The target is a bacterial plasmid maintenance system killer protein.

Target sequence: MILSFKDKETESFYHSGKSKVFPQEIQKRALLKLDALSYATNTKDLKAPPSNHLEKLSGNLQGFYNILINAKYRIIFKFDTNAYEVSILDYH

Starting binder: MDAIVFEYEHLVGDKLRAVTAIFFPNVKVLFVEVYLDDEPEKDDLQFFEVKDEKEAKELLEEFREMIKQ

A model of the two together, with the target as the first chain:
């Protein structure tokens, strides 16, 4: 399950399936990756598919993981049996 | 309850083709990713509702044969 979102835009996007902020071309892939994140019960589940490039983050985002949506966008999250503090970010 | 991972690979010359899938038995959903190094414009991520692991394997056989083309 996803227990919480870090920002209202990501939360609204997942709840409604639409966003005026995120590029239209990433929205289907982003929703599929959010669904996979919601179904995961362990971070190892997110090592597949390899395009996720699951990584543990450091610095200001210590305690977060990320999985990639594409070359420009990623999902960051914390995980403890369920995902929480979930956000979609521009990779730049 | 644990997710089940499937991985299939095939080489076309020195270029990799892969199908990676993850099945979530608790929600009966299979995610399938296709990666074609020789045809990267055809890379794809899809989901399917499948009843069980047996049905997931049957569906994945089509992807497994496709990457051998």
């Amino acid at each position: 399950m996803i227990l919480s979102f870090k920002d209202k835009e990501t939360e609204s996007f997942y709840h409604s399936g639409k966003s005026k902020v995120f590029p239209q071309e990433i929205q289907k892939r982003a929703l599929l990756k959010l669904d996979a994140l919601s179904y995961a019960t362990n971070t190892k589940d997110l090592k597949a598919p390899p395009s996720n490039h699951l990584e543990k983050l450091s610095g200001n985002l210590q305690g977060f993981y990320n999985i990639l949506i594409n070359a420009k966008y990623r999902i960051i999250f914390k995980f403890d049996t369920n995902a929480y503090e979930v956000s979609i970010l521009d990779y730049h | 309850m644990d997710a089940i991972v499937f991985e299939y690979e095939h080489l076309v010359g020195d270029k990799l083709r892969a199908v990676t899938a993850i099945f979530f038995p608790n929600v009966k959903v299979l995610f399938v990713e296709v990666y074609l190094d020789d045809e990267p414009e055809k890379d794809d991520l899809q989901f399917f509702e499948v009843k069980d692991e047996k049905e997931a394997k049957e569906l994945l056989e089509e992807f497994r044969e496709m990457i051998k083309q």

All structures and binding outcomes here are computed, not measured.

## Trial 1: F24M and F47A

The template, meaning the best design so far, is initially the starting binder. F24M replaces a ring resting on target A36 and Y39, and F47A removes one touching target L32. As a variant of the template, the pair is predicted to be a far weaker binder. No reliable binding pose emerges. Lost aromatic packing may be responsible, but neither replacement is isolated.

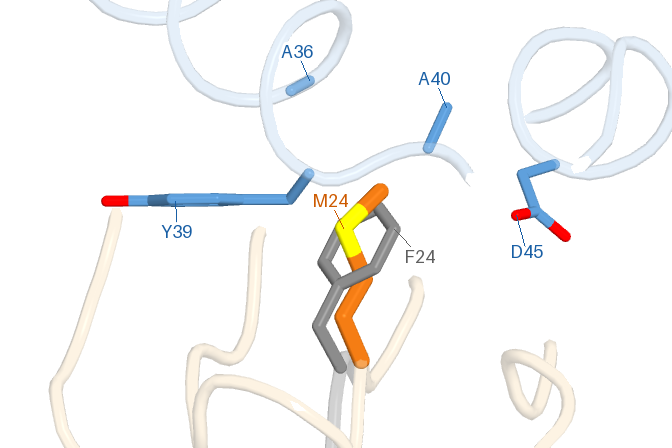
F24M beside target A36, Y39, A40 and D45, with the old side chain gray, the new one orange and target residues blue. The close-ups each come from a single predicted structure, whose polar contacts are dashed; the description keeps to bonds found in a majority of the models.

## Trial 2: F24M and E33P

F24M now accompanies E33P. On the binder's third strand, E33 forms a salt bridge with target R29, touches target P49 and hydrogen-bonds to target S51. Relative to the template, the pair is expected to bind far worse. Its placement is uncertain. Proline removes the charge and could distort the strand, though F24M may contribute.

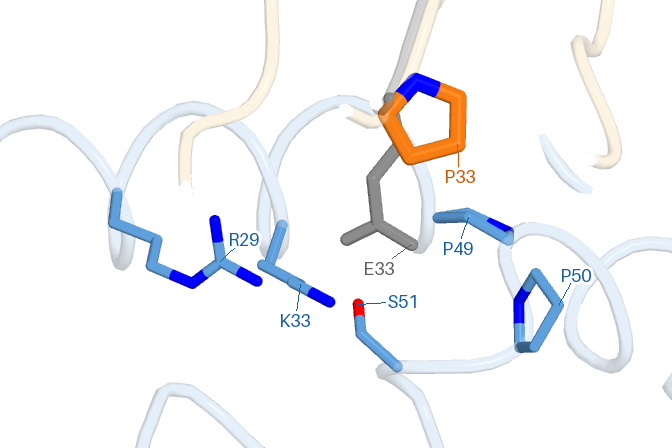
E33P laid onto the template's pose, near target R29, P49 and S51.

## Trial 3: E33W

E33W alone puts a bulky ring where glutamate meets target R29, P49 and S51. The replacement seems to hurt predicted binding. No dependable contacts can be read, but tryptophan cannot reproduce the salt bridge, which may explain the loss.

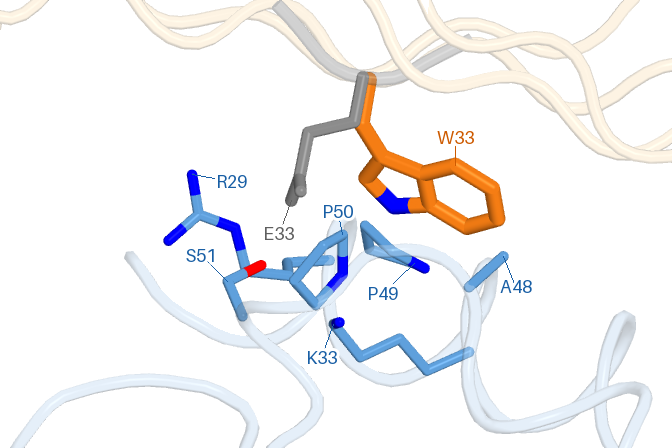
E33W beside target R29, K33, P49 and S51.

## Trial 4: F24V and V29L

F24V shrinks the side chain against target A36 and Y39, while V29L enlarges another that touches the same tyrosine. This variant is modelled as a far weaker binder than the template. Its bound arrangement is unresolved. Possibly the larger leucine cannot make up for the missing ring.

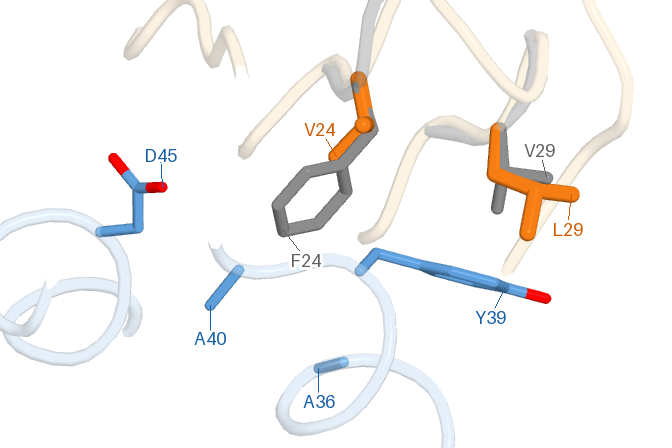
F24V and V29L laid onto the template's pose, near target A36 and Y39.

## Trial 5: F24Y and L45M

F24Y adds a hydroxyl to the ring on target A36 and Y39. L45M replaces a fourth-strand leucine lying against target L32 and K33. Relative to the template, the pair is predicted to bind far worse. No trustworthy complex results. Both changes are conservative, so at least one site may be sensitive to exact shape.

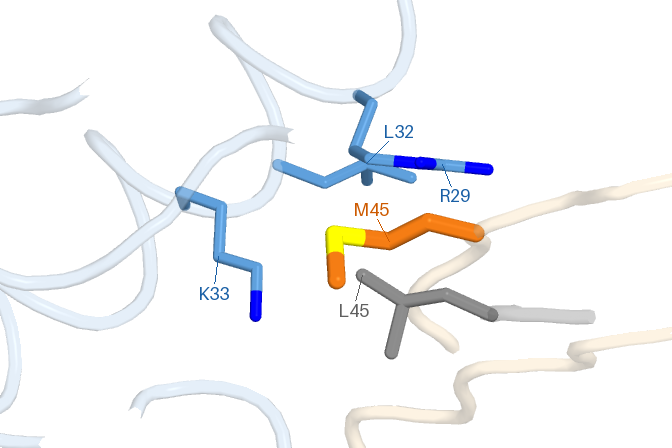
L45M beside target R29, L32 and K33.

## Trial 6: E33L

E33L puts a nonpolar side chain where glutamate meets target R29, P49 and S51. It seems to hurt computed binding severely. The binder cannot be placed with confidence. Leucine offers neither charge nor side-chain hydrogen bonds, so the likely cost is this template's only salt bridge to the target.

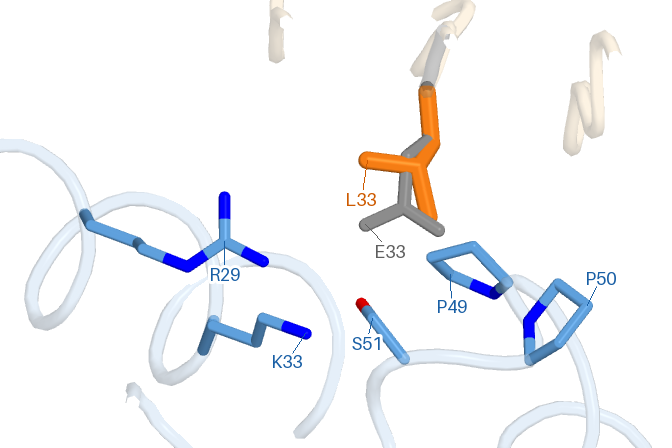
E33L laid onto the template's pose, near target R29, P49 and S51.

## Trial 7: A3W

A3W enlarges a binder loop residue that only grazes target D45. As a variant of the template, it is predicted to be a far weaker binder. Tryptophan may be too large here, although there is no reliable structure to show a clash.

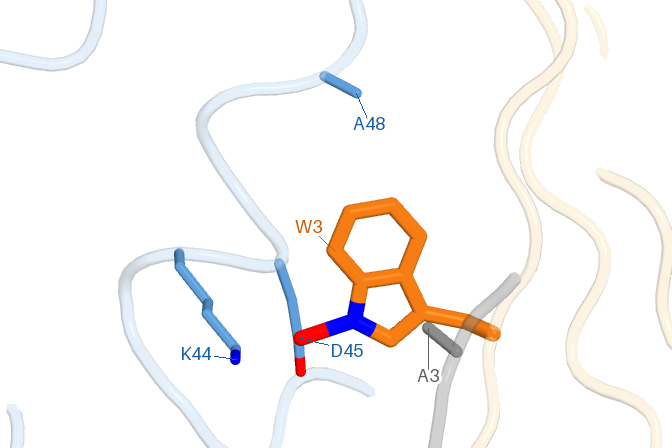
A3W beside target K44, D45 and A48.

## Trial 8: A3D

A3D puts a negative charge at the same light contact with target D45. Relative to the template, it is expected to bind worse. The pose is uncertain, but repulsion between the two aspartates is plausible.

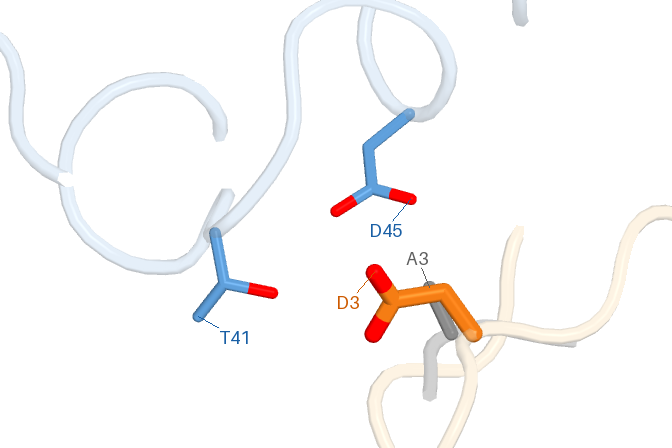
A3D beside target T41 and D45.

## Trial 9: E33D and L45V

E33D shortens the acid that reaches target R29, P49 and S51, and L45V shortens the side chain on target L32 and K33. Together they seem to hurt predicted binding greatly. No clear binding mode remains. Either residue may now fall short of its partners.

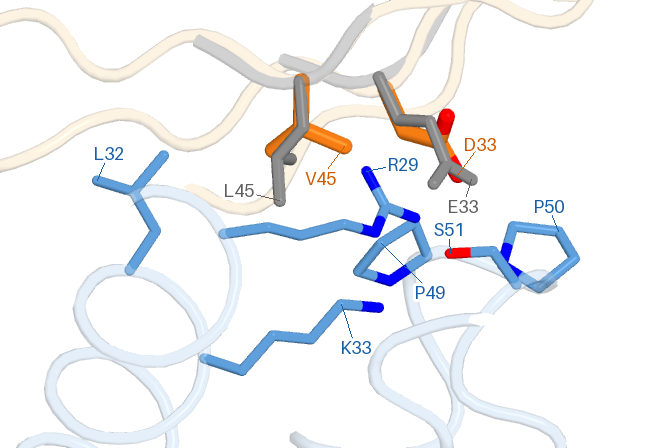
E33D and L45V laid onto the template's pose, near target R29, L32, K33 and S51.

## Trial 10: D37A

D37A removes a charge from a binder loop position with no consistent target contact. This variant is predicted to be a far stronger binder and becomes the template.

A37 also makes no lasting contact, but the interface shifts. Binder D43 forms a salt bridge with target R29, binder Y35 meets target P50, and binder E33 settles against target S51. Binder T20 loses target P49. The effect is presumably indirect, perhaps through a change in the loop's preferred shape.

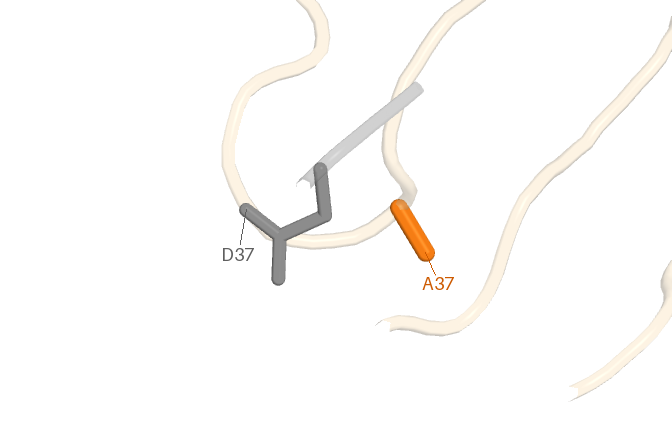
D37A, with the old binder laid onto the new pose and no target residue close enough to draw.

## Trial 11: E33L

E33L returns on the new template, where glutamate touches target P49 and hydrogen-bonds to both the backbone and side chain of target S51. Relative to this template, it is expected to bind about the same, and it is not carried forward.

L33 retains only target P49. Binder T20, I22 and F31 each lose a contact, while binder M1 gains a backbone hydrogen bond to target T41 and binder D2 pairs with target K44, close to the like charge of target D45. The contrast with trial 6 may arise because binder D43, rather than E33, pairs with target R29 in this template.

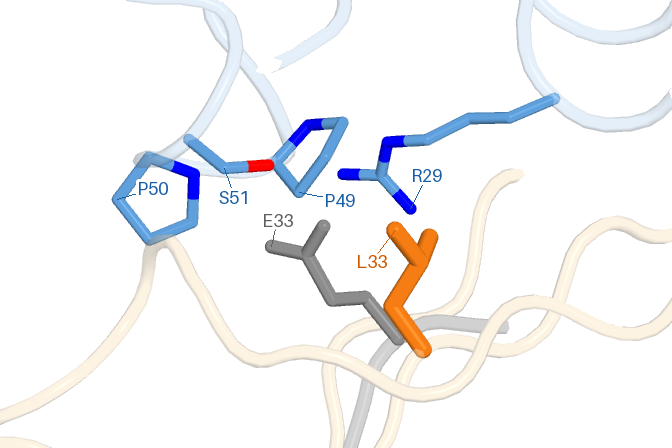
E33L beside target R29, P49, P50 and S51.

## Trial 12: D43G

D43G removes the binder loop side chain that pairs with target R29. It seems to help predicted binding, and the variant becomes the template.

G43 hydrogen-bonds to target R29 through its backbone. Binder T20 regains target P49, while binder E33 loses its packing on target S51 and its bond to that residue's backbone, and again pairs with target R29. Glycine's flexibility may let the loop fit the arginine more comfortably.

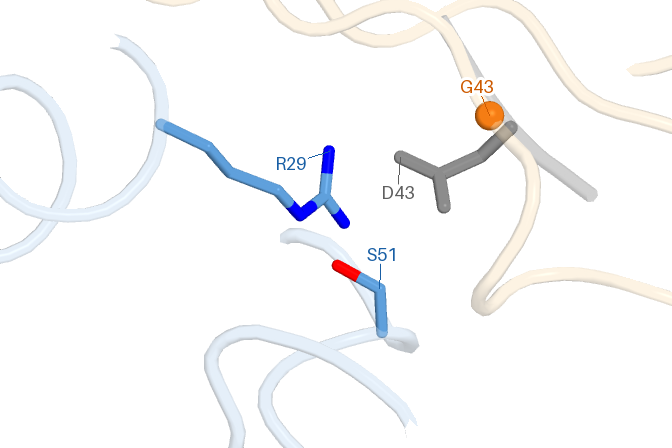
D43G beside target R29 and S51.

## Trial 13: A3R and E33W

A3R adds a long, positive side chain where alanine brushes target D45. E33W replaces the glutamate engaging target R29, P49 and S51. As a variant of the template, the pair is modelled as a far weaker binder. It has no convincing pose. Losing the salt bridge would fit trial 3, but bulk at binder position 3 could also matter.

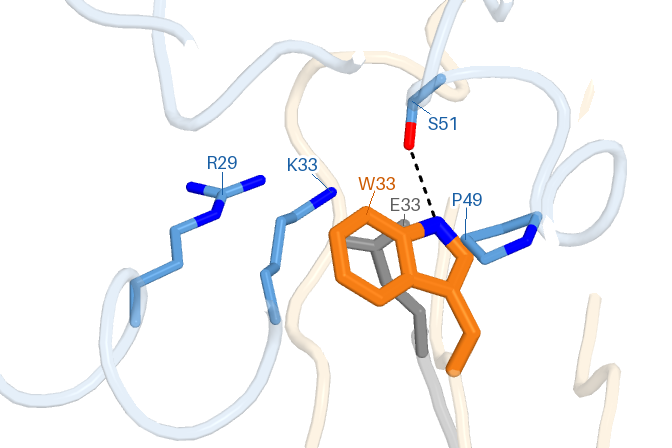
E33W beside target R29, K33, P49 and S51.

## Trial 14: I22V and V27N

I22V trims a second-strand residue touching target D45, and V27N makes a loop contact with target Y39 polar. Relative to the template, the pair is predicted to bind better, and both replacements are kept.

V22 now rests on target A48, and N27 stays against target Y39. The backbone of binder A3 hydrogen-bonds to target D45, and binder D2 pairs with target K44 while nearing that same aspartate. The smaller valine may let the binder's N-terminus settle closer, though credit cannot be divided between the replacements.

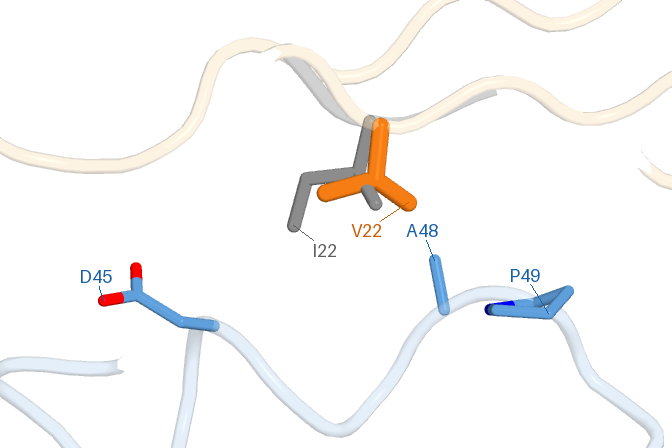
I22V beside target D45, A48 and P49.

## Trial 15: F47R and L60A

F47R replaces the fourth-strand ring on target L32. L60A shortens a binder helix residue with no regular target contact. Together they seem to help computed binding, and both enter the template.

R47 still lies against target L32 and adds a salt bridge to target D35 and a hydrogen bond to target Y39. A60 gains no contact. Arginine's nonpolar stem and charged tip offer a likely explanation, but F47R is not tested alone.

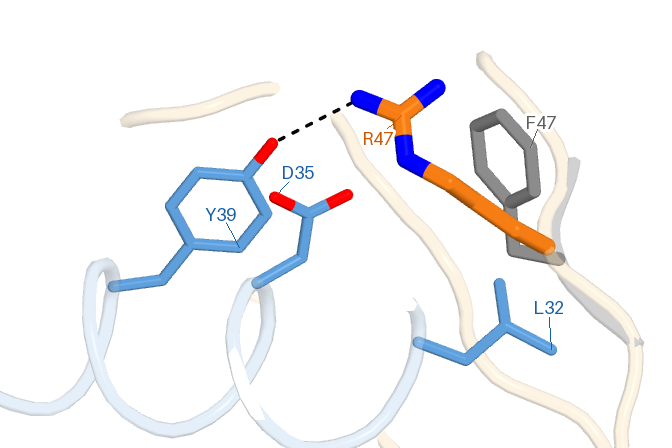
F47R beside target L32, D35 and Y39.

## Trial 16: V22Y

V22Y puts a large ring where valine touches target A48. This variant is predicted to be a weaker binder than the template. Y22 reaches target A48 and P49, and binder P40 gains target S51. These added contacts do not explain the loss, though crowding is possible.

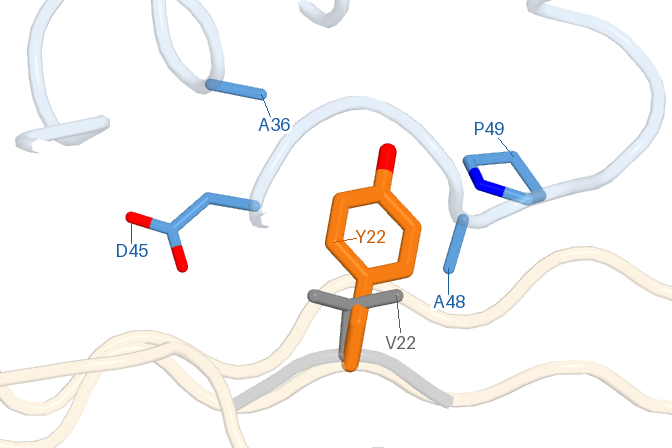
V22Y beside target A36, D45, A48 and P49.

## Trial 17: E33L and P40S

E33L removes the acid that meets target R29, P49 and S51, while P40S replaces a loop proline touching target P50. Relative to the template, the pair is expected to bind far worse. No reliable complex emerges. With binder D43 gone, E33 may again be needed for target R29, though serine could also loosen the loop.

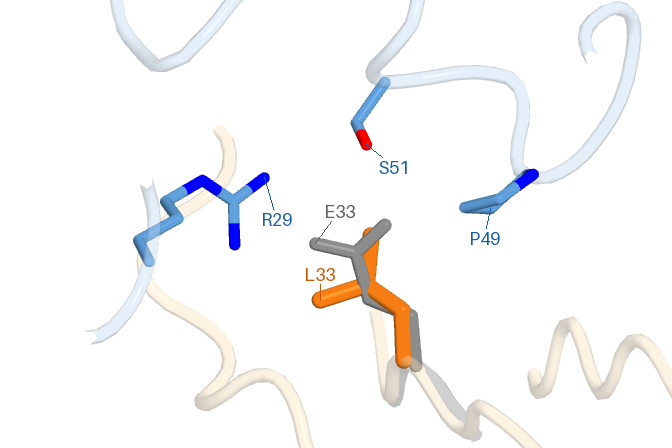
E33L laid onto the template's pose, near target R29, P49 and S51.

## Trial 18: A3H and F24Y

A3H replaces an alanine that touches target D45 and bonds to it through the backbone. F24Y adds a hydroxyl to the ring on target A36 and Y39. The pair seems to hurt predicted binding, so the template stays.

H3 still touches target D45, with a side-chain hydrogen bond replacing the backbone one, and binder D2 moves away from that acid. Y24 keeps target Y39 but loses target A36. A poorer fit for tyrosine would agree with trial 5, although neither trial isolates it.

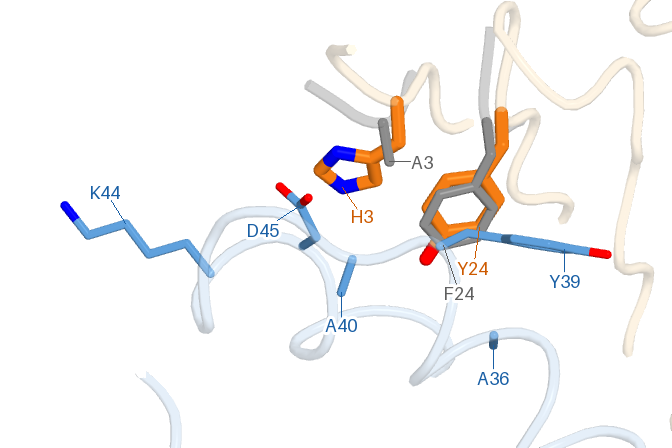
F24Y and A3H beside target A36, Y39, K44 and D45.

## The best design and the target's preferences

The best design carries I22V, V27N, D37A, D43G, F47R and L60A. It has a confidently modelled interface and is predicted to bind far better than the starting binder.

Best design: MDAIVFEYEHLVGDKLRAVTAVFFPNNKVLFVEVYLADEPEKGDLQRFEVKDEKEAKELAEEFREMIKQ

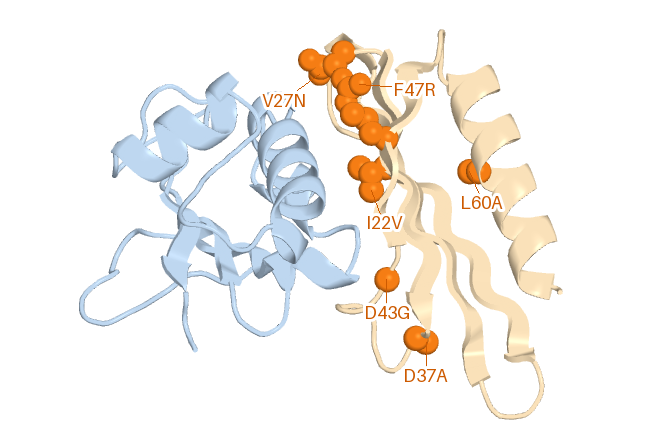
The whole final complex, with the target pale blue, the binder pale orange and side chains that differ from the start as orange spheres.

The predictions favor nonpolar cover over the target's helical patch of L32, A36 and Y39, supplied by binder F24, V29, F31 and L45. Alongside these, an arginine at binder position 47 can combine packing with polar bonds to target D35 and Y39. Compact binder residues V5, T20 and V22 fit against target A48 to P50, joined by binder Y35 and P40.

Target R29 appears to want an acidic partner, here binder E33, supported by the backbone of binder G43. The predictions also favor alanine over aspartate at binder position 37, and a small, uncharged residue at binder position 3, beside target D45.

On the binder, they argue against large rings at positions 3 and 22, an acid at position 3, and removing E33 when no other acid pairs with target R29. Replacing binder F24 or L45 also looks risky, though that evidence comes entirely from paired replacements.